# Fitting a minibinder to a UspA domain

The surface in question belongs to a UspA domain-containing protein. Built mostly from loops and helices, it mixes methionines, prolines and aromatic rings with serines and acidic side chains. Our binder is a helical miniprotein of 64 residues.

Target sequence: MGRIVVGVDGSDSSIKALHWAVRQAELTGATVEAVNSWEYPATSWASMMPGMPEDFDPQALATVSLNEALEEALGAGGAAGVSKVVVIGNPAQALLDRAQGADLLVVGARGHTGLKATLLGSVSLHVTQHAPCPVTVVRD

Starting binder: MSEAEKIFNLVKLIVRYYRRGKMSKEKLALFLKSVKEYISPEELEYYMKDNKEVREVFEEILSQ

Here is the predicted structure of the unmutated complex.
């Protein structure tokens, strides 16, 4: 087992997925790559959000946020052992791109589920249908 | 990804910025009030179900 890719966006579901991926990596001798993505809304968001910080840099912030989420979840030593990737773009596509050549893709089952808790979120559903490697969906 | 989903992803980043002490409560309150103009209460509740930290910050900041 060479490389496990896991989606981490700071949600509770993604942190559970991260813990599972790290445990699998420890058991199999694999490496872990944590992937986060973001993109601007289509509207002129900054001009409509008067509370936005003047030095707002979402790429830098997403990078720091991913590092801190990993440290909070795994401790500094555990976090240092995880590769970190922040991509601008659609999160499902970012995960599929990073999963090329990976041995496993791990995602949370974060719900598009206002009515039914068992439905997969749109990202998780998309990657399970299109991933170039096996996918593990980690439930709550 | 829907516009509401993109906005909420930015909310998650801003909440982290606040938690690092790099954003005042006053600026955060303005940002969160603006978010409510673009995301319906039902959509916001849906996203916050899986993001308890964000819910806690929303309740803390806007209840004042």
């Amino acid at each position: 087992m060479g490389r496990i890719v896991v989606g981490v966006d700071g949600s509770d579901s993604s942190i559970k997925a991260l813990h599972w991926a790290v445990r699998q990596a420890e058991l199999t001798g694999a490496t872990v790559e944590a992937v986060n993505s973001w993109e601007y809304p289509a509207t002129s968001w900054a001009s409509m959000m008067p509370g936005m910080p003047e030095d707002f840099d979402p790429q830098a912030l997403a990078t720091v946020s991913l590092n801190e989420a990993l440290e909070e979840a795994l401790g500094a030593g555990g976090a240092a052992g995880v590769s970190k990737v922040v991509v601008i773009g659609n999160p499902a596509q970012a995960l599929l791109d990073r999963a090329q050549g990976a041995d496993l893709l791990v995602v949370g089952a974060r719900g598009h589920t206002g009515l039914k808790a068992t439905l997969l979120g749109s990202v998780s559903l998309h990657v399970t249908q299109h991933a170039p490697c096996p996918v593990t969906v980690v439930r709550d | 990804m829907s516009e509401a989903e993109k906005i909420f992803n930015l909310v998650k980043l801003i909440v982290r910025y606040y938690r690092r002490g790099k954003m005042s409560k006053e600026k955060l309150a303005l940002f969160l009030k603006s978010v409510k103009e673009y995301i319906s209460p039902e959509e916001l509740e849906y996203y916050m179900k899986d993001n308890k930290e964000v819910r806690e910050v929303f309740e803390e900041i806007l209840s004042q």

Nothing here is measured: every structure and outcome comes from a computational prediction. All changes are in the binder, and each mutant is made from and compared with the reference, the best design so far.

## 1. Y38L

Problem: What happens when leucine replaces a tyrosine in helix 2?

Solution: Y38L is predicted to leave binding about the same. Neither design has a reliable placement on the target, so the start remains the reference.

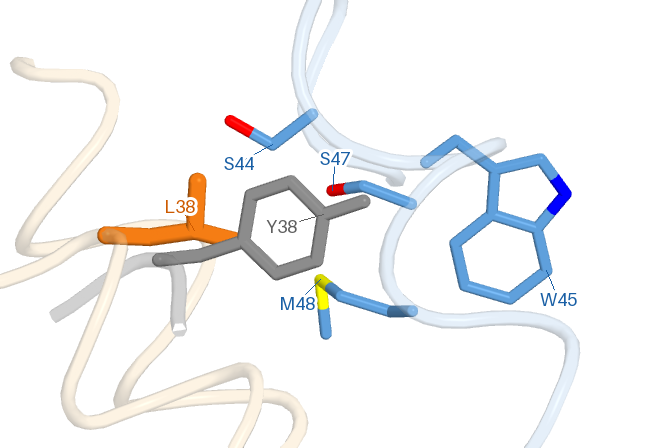
Y38L with target S44, W45 and M48, showing the old side chain in gray, the new in orange and target residues in blue. Each close-up shows one of several predicted models, with close polar atoms joined by dashes; the text follows the consensus of the predictions, so the two can differ.

## 2. E5T, K12F, L30D

Problem: What if helix 1 loses two charges and helix 2 gains one?

Solution: Predicted binding hardly moves. The binder's position stays uncertain, and the changes are dropped.

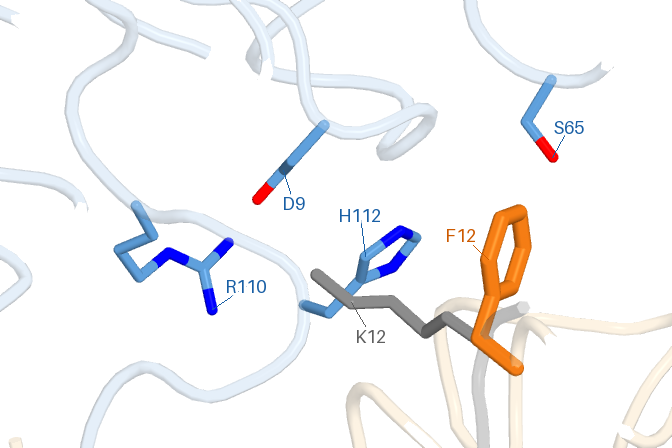
K12F with target D9, S65, R110 and H112.

## 3. K12R, K27F, S34G

Problem: How does arginine in helix 1 combine with phenylalanine and flexible glycine in helix 2?

Solution: The set is predicted to be tolerated, without benefit. There are no dependable contacts to interpret, and the reference stands.

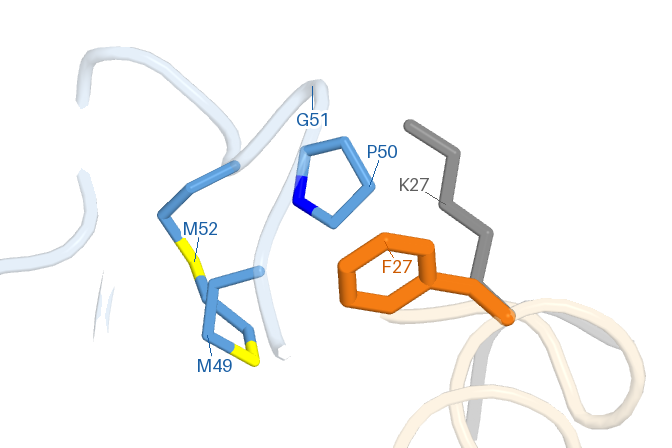
K27F near target M49 to M52, with the old binder laid onto the new pose.

## 4. M1I, Y17W, Y46T

Problem: What comes of an N-terminal isoleucine, a larger ring in helix 1 and a smaller residue in helix 3?

Solution: The mutant is predicted to bind about as well as the start. It too lacks a settled orientation and is set aside.

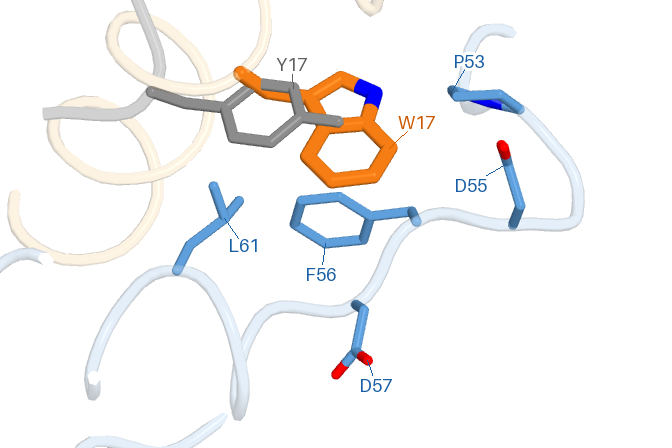
Y17W with target P53, D55, F56 and L61.

## 5. S34W

Problem: Does it matter if a small serine in helix 2 becomes tryptophan?

Solution: S34W is predicted to be neutral. The added bulk yields no defined interface, so serine stays.

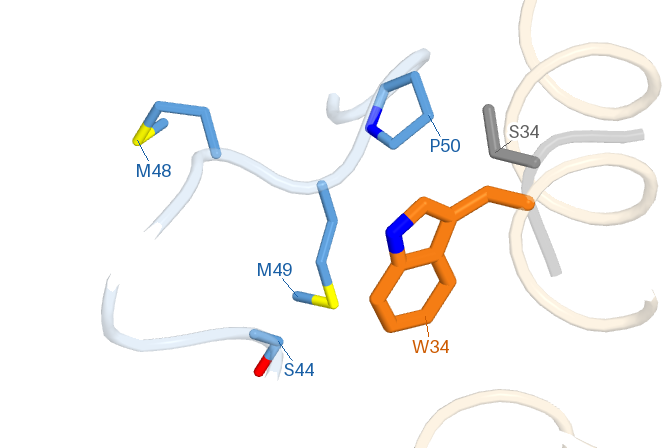
S34W with target S44, M48, M49 and P50.

## 6. V11L, D50Q

Problem: What about a longer hydrophobic side chain in helix 1 and an amide for an acid in helix 3?

Solution: The pair is predicted neither to strengthen nor to weaken binding. Placement remains unresolved, and neither change is kept.

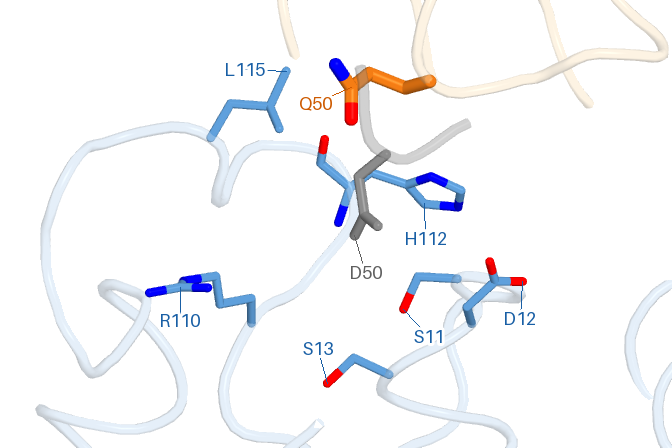
D50Q with target S11, D12 and S13.

## 7. Y46T

Problem: What does this threonine in helix 3 do on its own?

Solution: Predicted binding is essentially unchanged, as in mutant 4. The complex is still ill-defined, and we continue from the start.

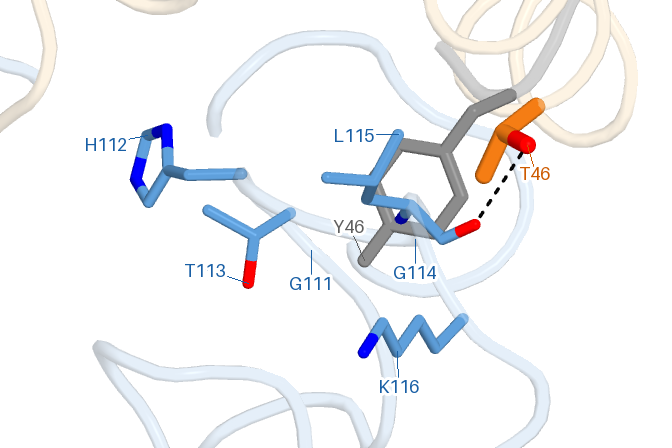
Y46T with target H112, T113 and L115.

## 8. K27F, F31Y, Y46D

Problem: What if position 46 takes aspartate while helix 2 takes phenylalanine and tyrosine?

Solution: This mutant is predicted to bind better and becomes the reference. The binder now has a credible placement: its Y31 rests against target M48 and M49, and its F27 grazes target P50, G51 and M52. Binder D46 has no consistent partner.

Aromatic rings pair well with flexible, polarizable methionines, which may explain the gain. No single change can claim it, though, and K27F brings no benefit in the company it has in mutant 3.

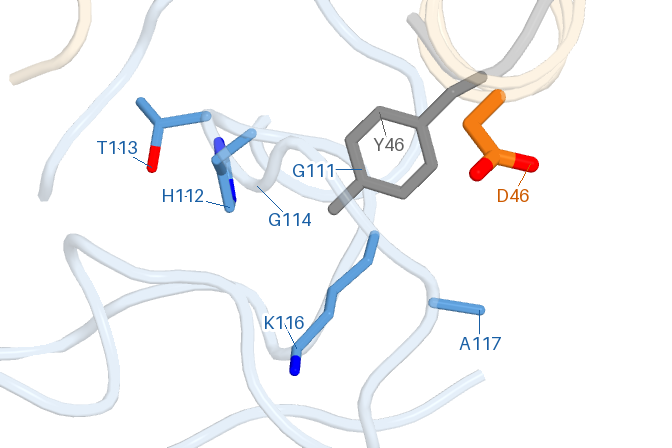
Y46D with target H112, T113 and K116.

## 9. L10N, K12R, D46Y

Problem: How do asparagine and arginine in helix 1 fare when tyrosine returns to position 46?

Solution: Together they are predicted to weaken binding, and they are discarded. In the reference, binder L10 nestles among target Y40, P41, W45 and P58, while binder K12 forms a salt bridge with target D9 and a hydrogen bond to its backbone. The mutant loses its defined placement. Polar asparagine plausibly suits that nonpolar patch poorly, but either companion change could contribute.

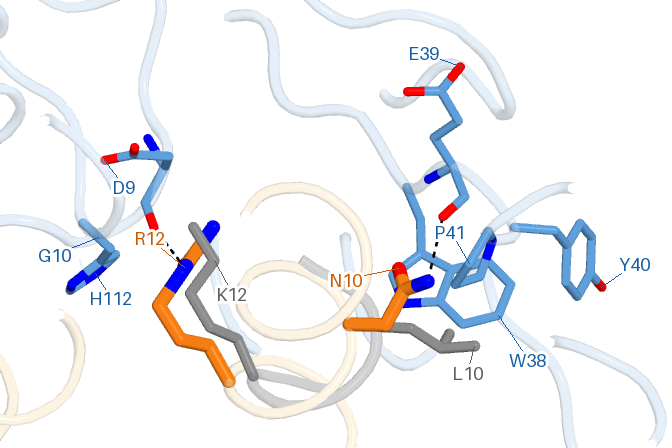
L10N and K12R with target D9, Y40 and P41.

## 10. K6R, I14V, N51F

Problem: What follows from two conservative changes in helix 1 and a phenylalanine in the loop after helix 3?

Solution: The mutant is predicted to bind more tightly, and all three changes carry forward. Binder N51 only brushes target S11, whereas F51 lies across D9, G10 and S11. Binder R6 keeps the lysine's contacts with target E39 and P41, adding Y40 and a salt bridge to E39. Binder V14 retains target F56 but gives up M49.

Elsewhere, binder E3 gains a hydrogen bond to target S44, binder E5 and Y47 meet target H112, and binder K12 loses its hydrogen bond to target D9. The broad ring and the new charge pair may outweigh the losses.

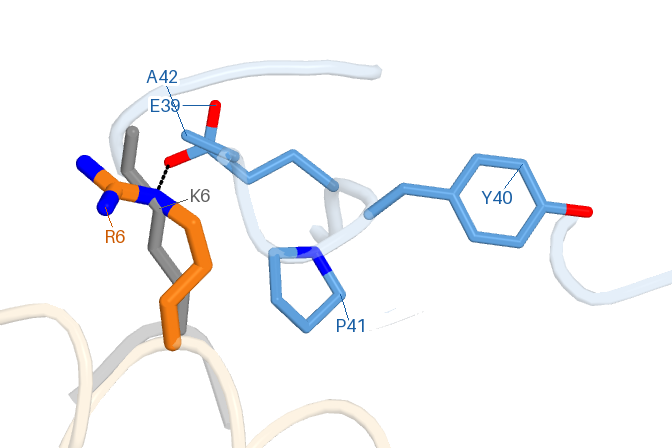
K6R with target E39, Y40 and P41.

## 11. K12H, F51L

Problem: What if that loop carries leucine instead, with histidine at position 12 of helix 1?

Solution: The pair is predicted to be severely damaging, so the reference holds. Binder F51 covers target D9 to S11 beforehand, and binder K12 lightly touches D9; afterward, the binder cannot be placed reliably. Leucine may be a poor substitute for a flat ring against a glycine-containing loop, and histidine is shorter than lysine and mostly uncharged. We cannot separate these effects.

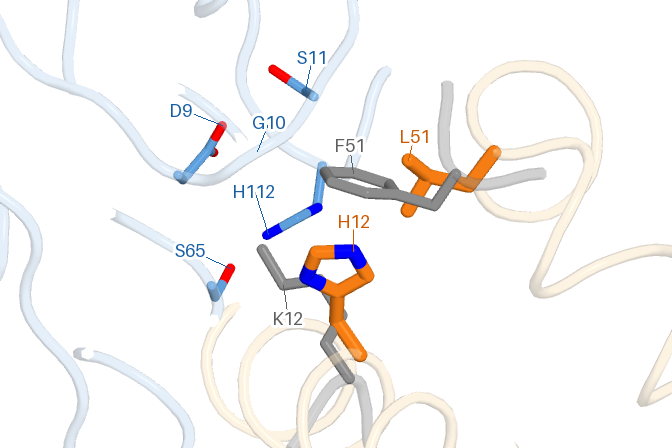
F51L and K12H with target D9, G10 and S11.

## 12. M23F, Y38E, Y47F

Problem: How does glutamate in helix 2 fare alongside phenylalanines in the first connecting loop and helix 3?

Solution: This mutant is predicted to bind worse and is not kept. In the reference, binder M23 touches target M52, binder Y38 leans on target S44 and M48, and binder Y47 meets target H112. The mutant's orientation is uncertain. Putting a charge where a ring covers methionine is one possible cause.

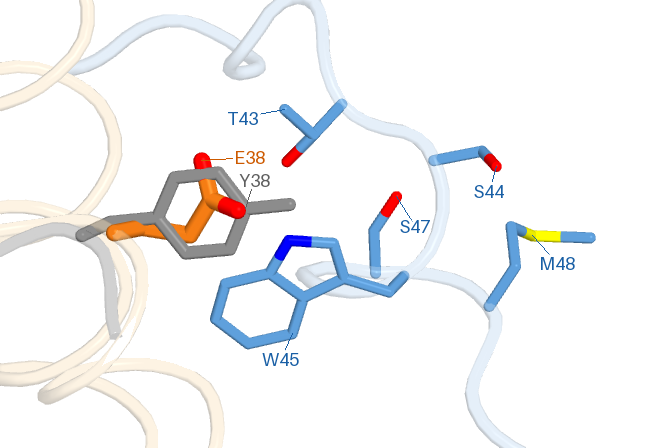
Y38E with target S44, W45 and M48.

## 13. R16I, E53K

Problem: What happens when an arginine in helix 1 becomes isoleucine and a charge in helix 4 is reversed?

Solution: The changes are predicted to strengthen binding greatly, giving a new reference. Binder R16 contacts target L61 and S65, with a hydrogen bond to S65 and a salt bridge to E68. I16 gives up those polar links and sits against target L61, V64 and S65. Binder K53 just reaches target E68, whereas E53 has no lasting contact.

Binder D50 also gains hydrogen bonds to target S13, and binder K12 regains its bond to the target D9 backbone, while binder V35 and Y47 leave target M48 and H112, respectively. Isoleucine probably suits the aliphatic patch and lysine the nearby acid, but neither is tested alone.

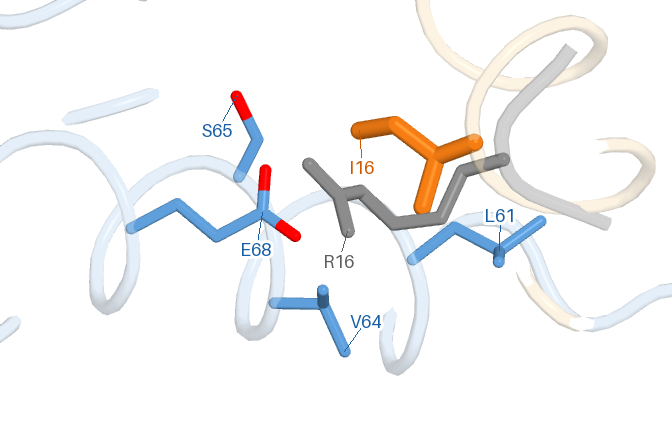
R16I with target L61, V64, S65 and E68.

## 14. L10M

Problem: Does exchanging branched leucine for unbranched methionine in helix 1 make a difference?

Solution: L10M is predicted to be advantageous and joins the reference. Both side chains touch target Y40, P41, W45 and F56, so their partners alone do not explain the gain. Flexible methionine may fit these rings better and let the binder settle: binder V35 recovers target M48, and binder D46 gains a hydrogen bond to target T113.

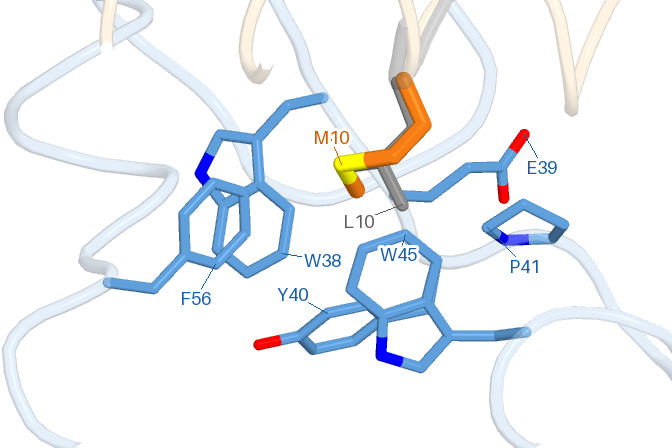
L10M with target Y40, P41, W45 and F56.

## 15. Y31R, D50A

Problem: What results from arginine for tyrosine in helix 2 and alanine for aspartate in helix 3?

Solution: The mutant is predicted to bind more weakly, and the reference stays. Binder Y31 contacts target W45, M48 and M49; R31 keeps only M49, adding P50 and a hydrogen bond to its backbone. Binder A50 preserves the backbone hydrogen bond with target D12 but loses the aspartate's packing along S11 to S13 and its hydrogen bonds to S13. Binder F27, V35 and D46 also lose contacts. Removing a like charge near target D12 apparently cannot repay the combined losses.

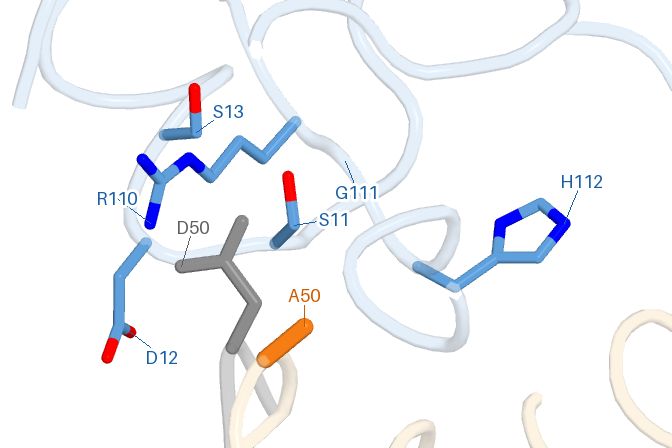
D50A with target S11, D12 and S13.

## 16. L13I, K22I, S34V

Problem: What do β-branched residues do in helix 1, the following loop and helix 2?

Solution: They are predicted to weaken binding sharply and are rejected. Binder I13 keeps the leucine's contacts with target W38, P58 and L61 but trades A62 for F56. Binder K22's salt bridge to target D55 gives way to a glancing contact, while binder position 34 touches target M48 either way.

Binder Y17 also loses packing against target D55, binder D46 its bond to target T113, and binder D50 its packing against target S13. The missing charge pair and a reshaped fit at position 13 may both contribute.

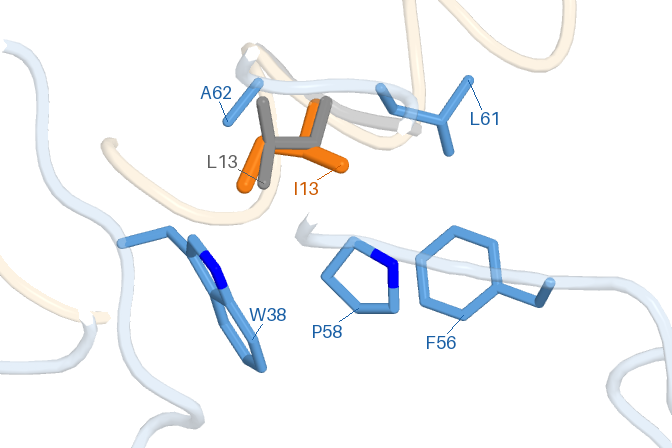
L13I with target W38, F56, P58, L61 and A62.

## What this target wants

The best design is mutant 14, predicted to bind far better than the start. It carries K6R, L10M, I14V, R16I, K27F, F31Y, Y46D, N51F and E53K.

Final binder: MSEAERIFNMVKLVVIYYRRGKMSKEFLALYLKSVKEYISPEELEDYMKDFKKVREVFEEILSQ

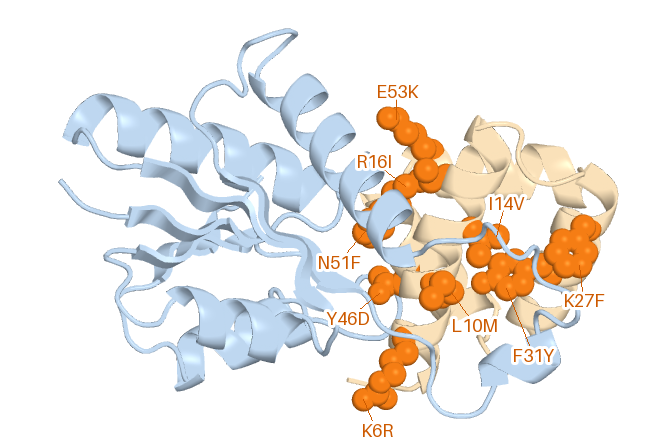
The final complex, with the target in pale blue, the binder in pale orange and side chains that differ from the start as orange spheres.

The predictions favor a hydrophobic face on helix 1: flexible M10 among target Y40, P41, W45 and F56, with binder L13, V14 and I16 extending the cover toward target L61 and V64. They also favor aromatic rings at binder positions 27, 31 and 38 against target M48, M49 and M52, and at binder position 51 against target D9 to S11.

Around this core, the favored design offers polar partners. Binder R6, K12, K22 and K53 form salt bridges with target E39, D9, D55 and E68, respectively, while binder D46 and D50 hydrogen-bond to target T113 and S13.

The predictions disfavor combinations that make binder position 10 polar, remove the rings at 31, 38 or 51, replace the lysines at 12 or 22, put isoleucine at 13, or trim D50 to alanine. Of the retained changes, only L10M is tested alone, so the other preferences remain inferences from grouped changes and modelled contacts.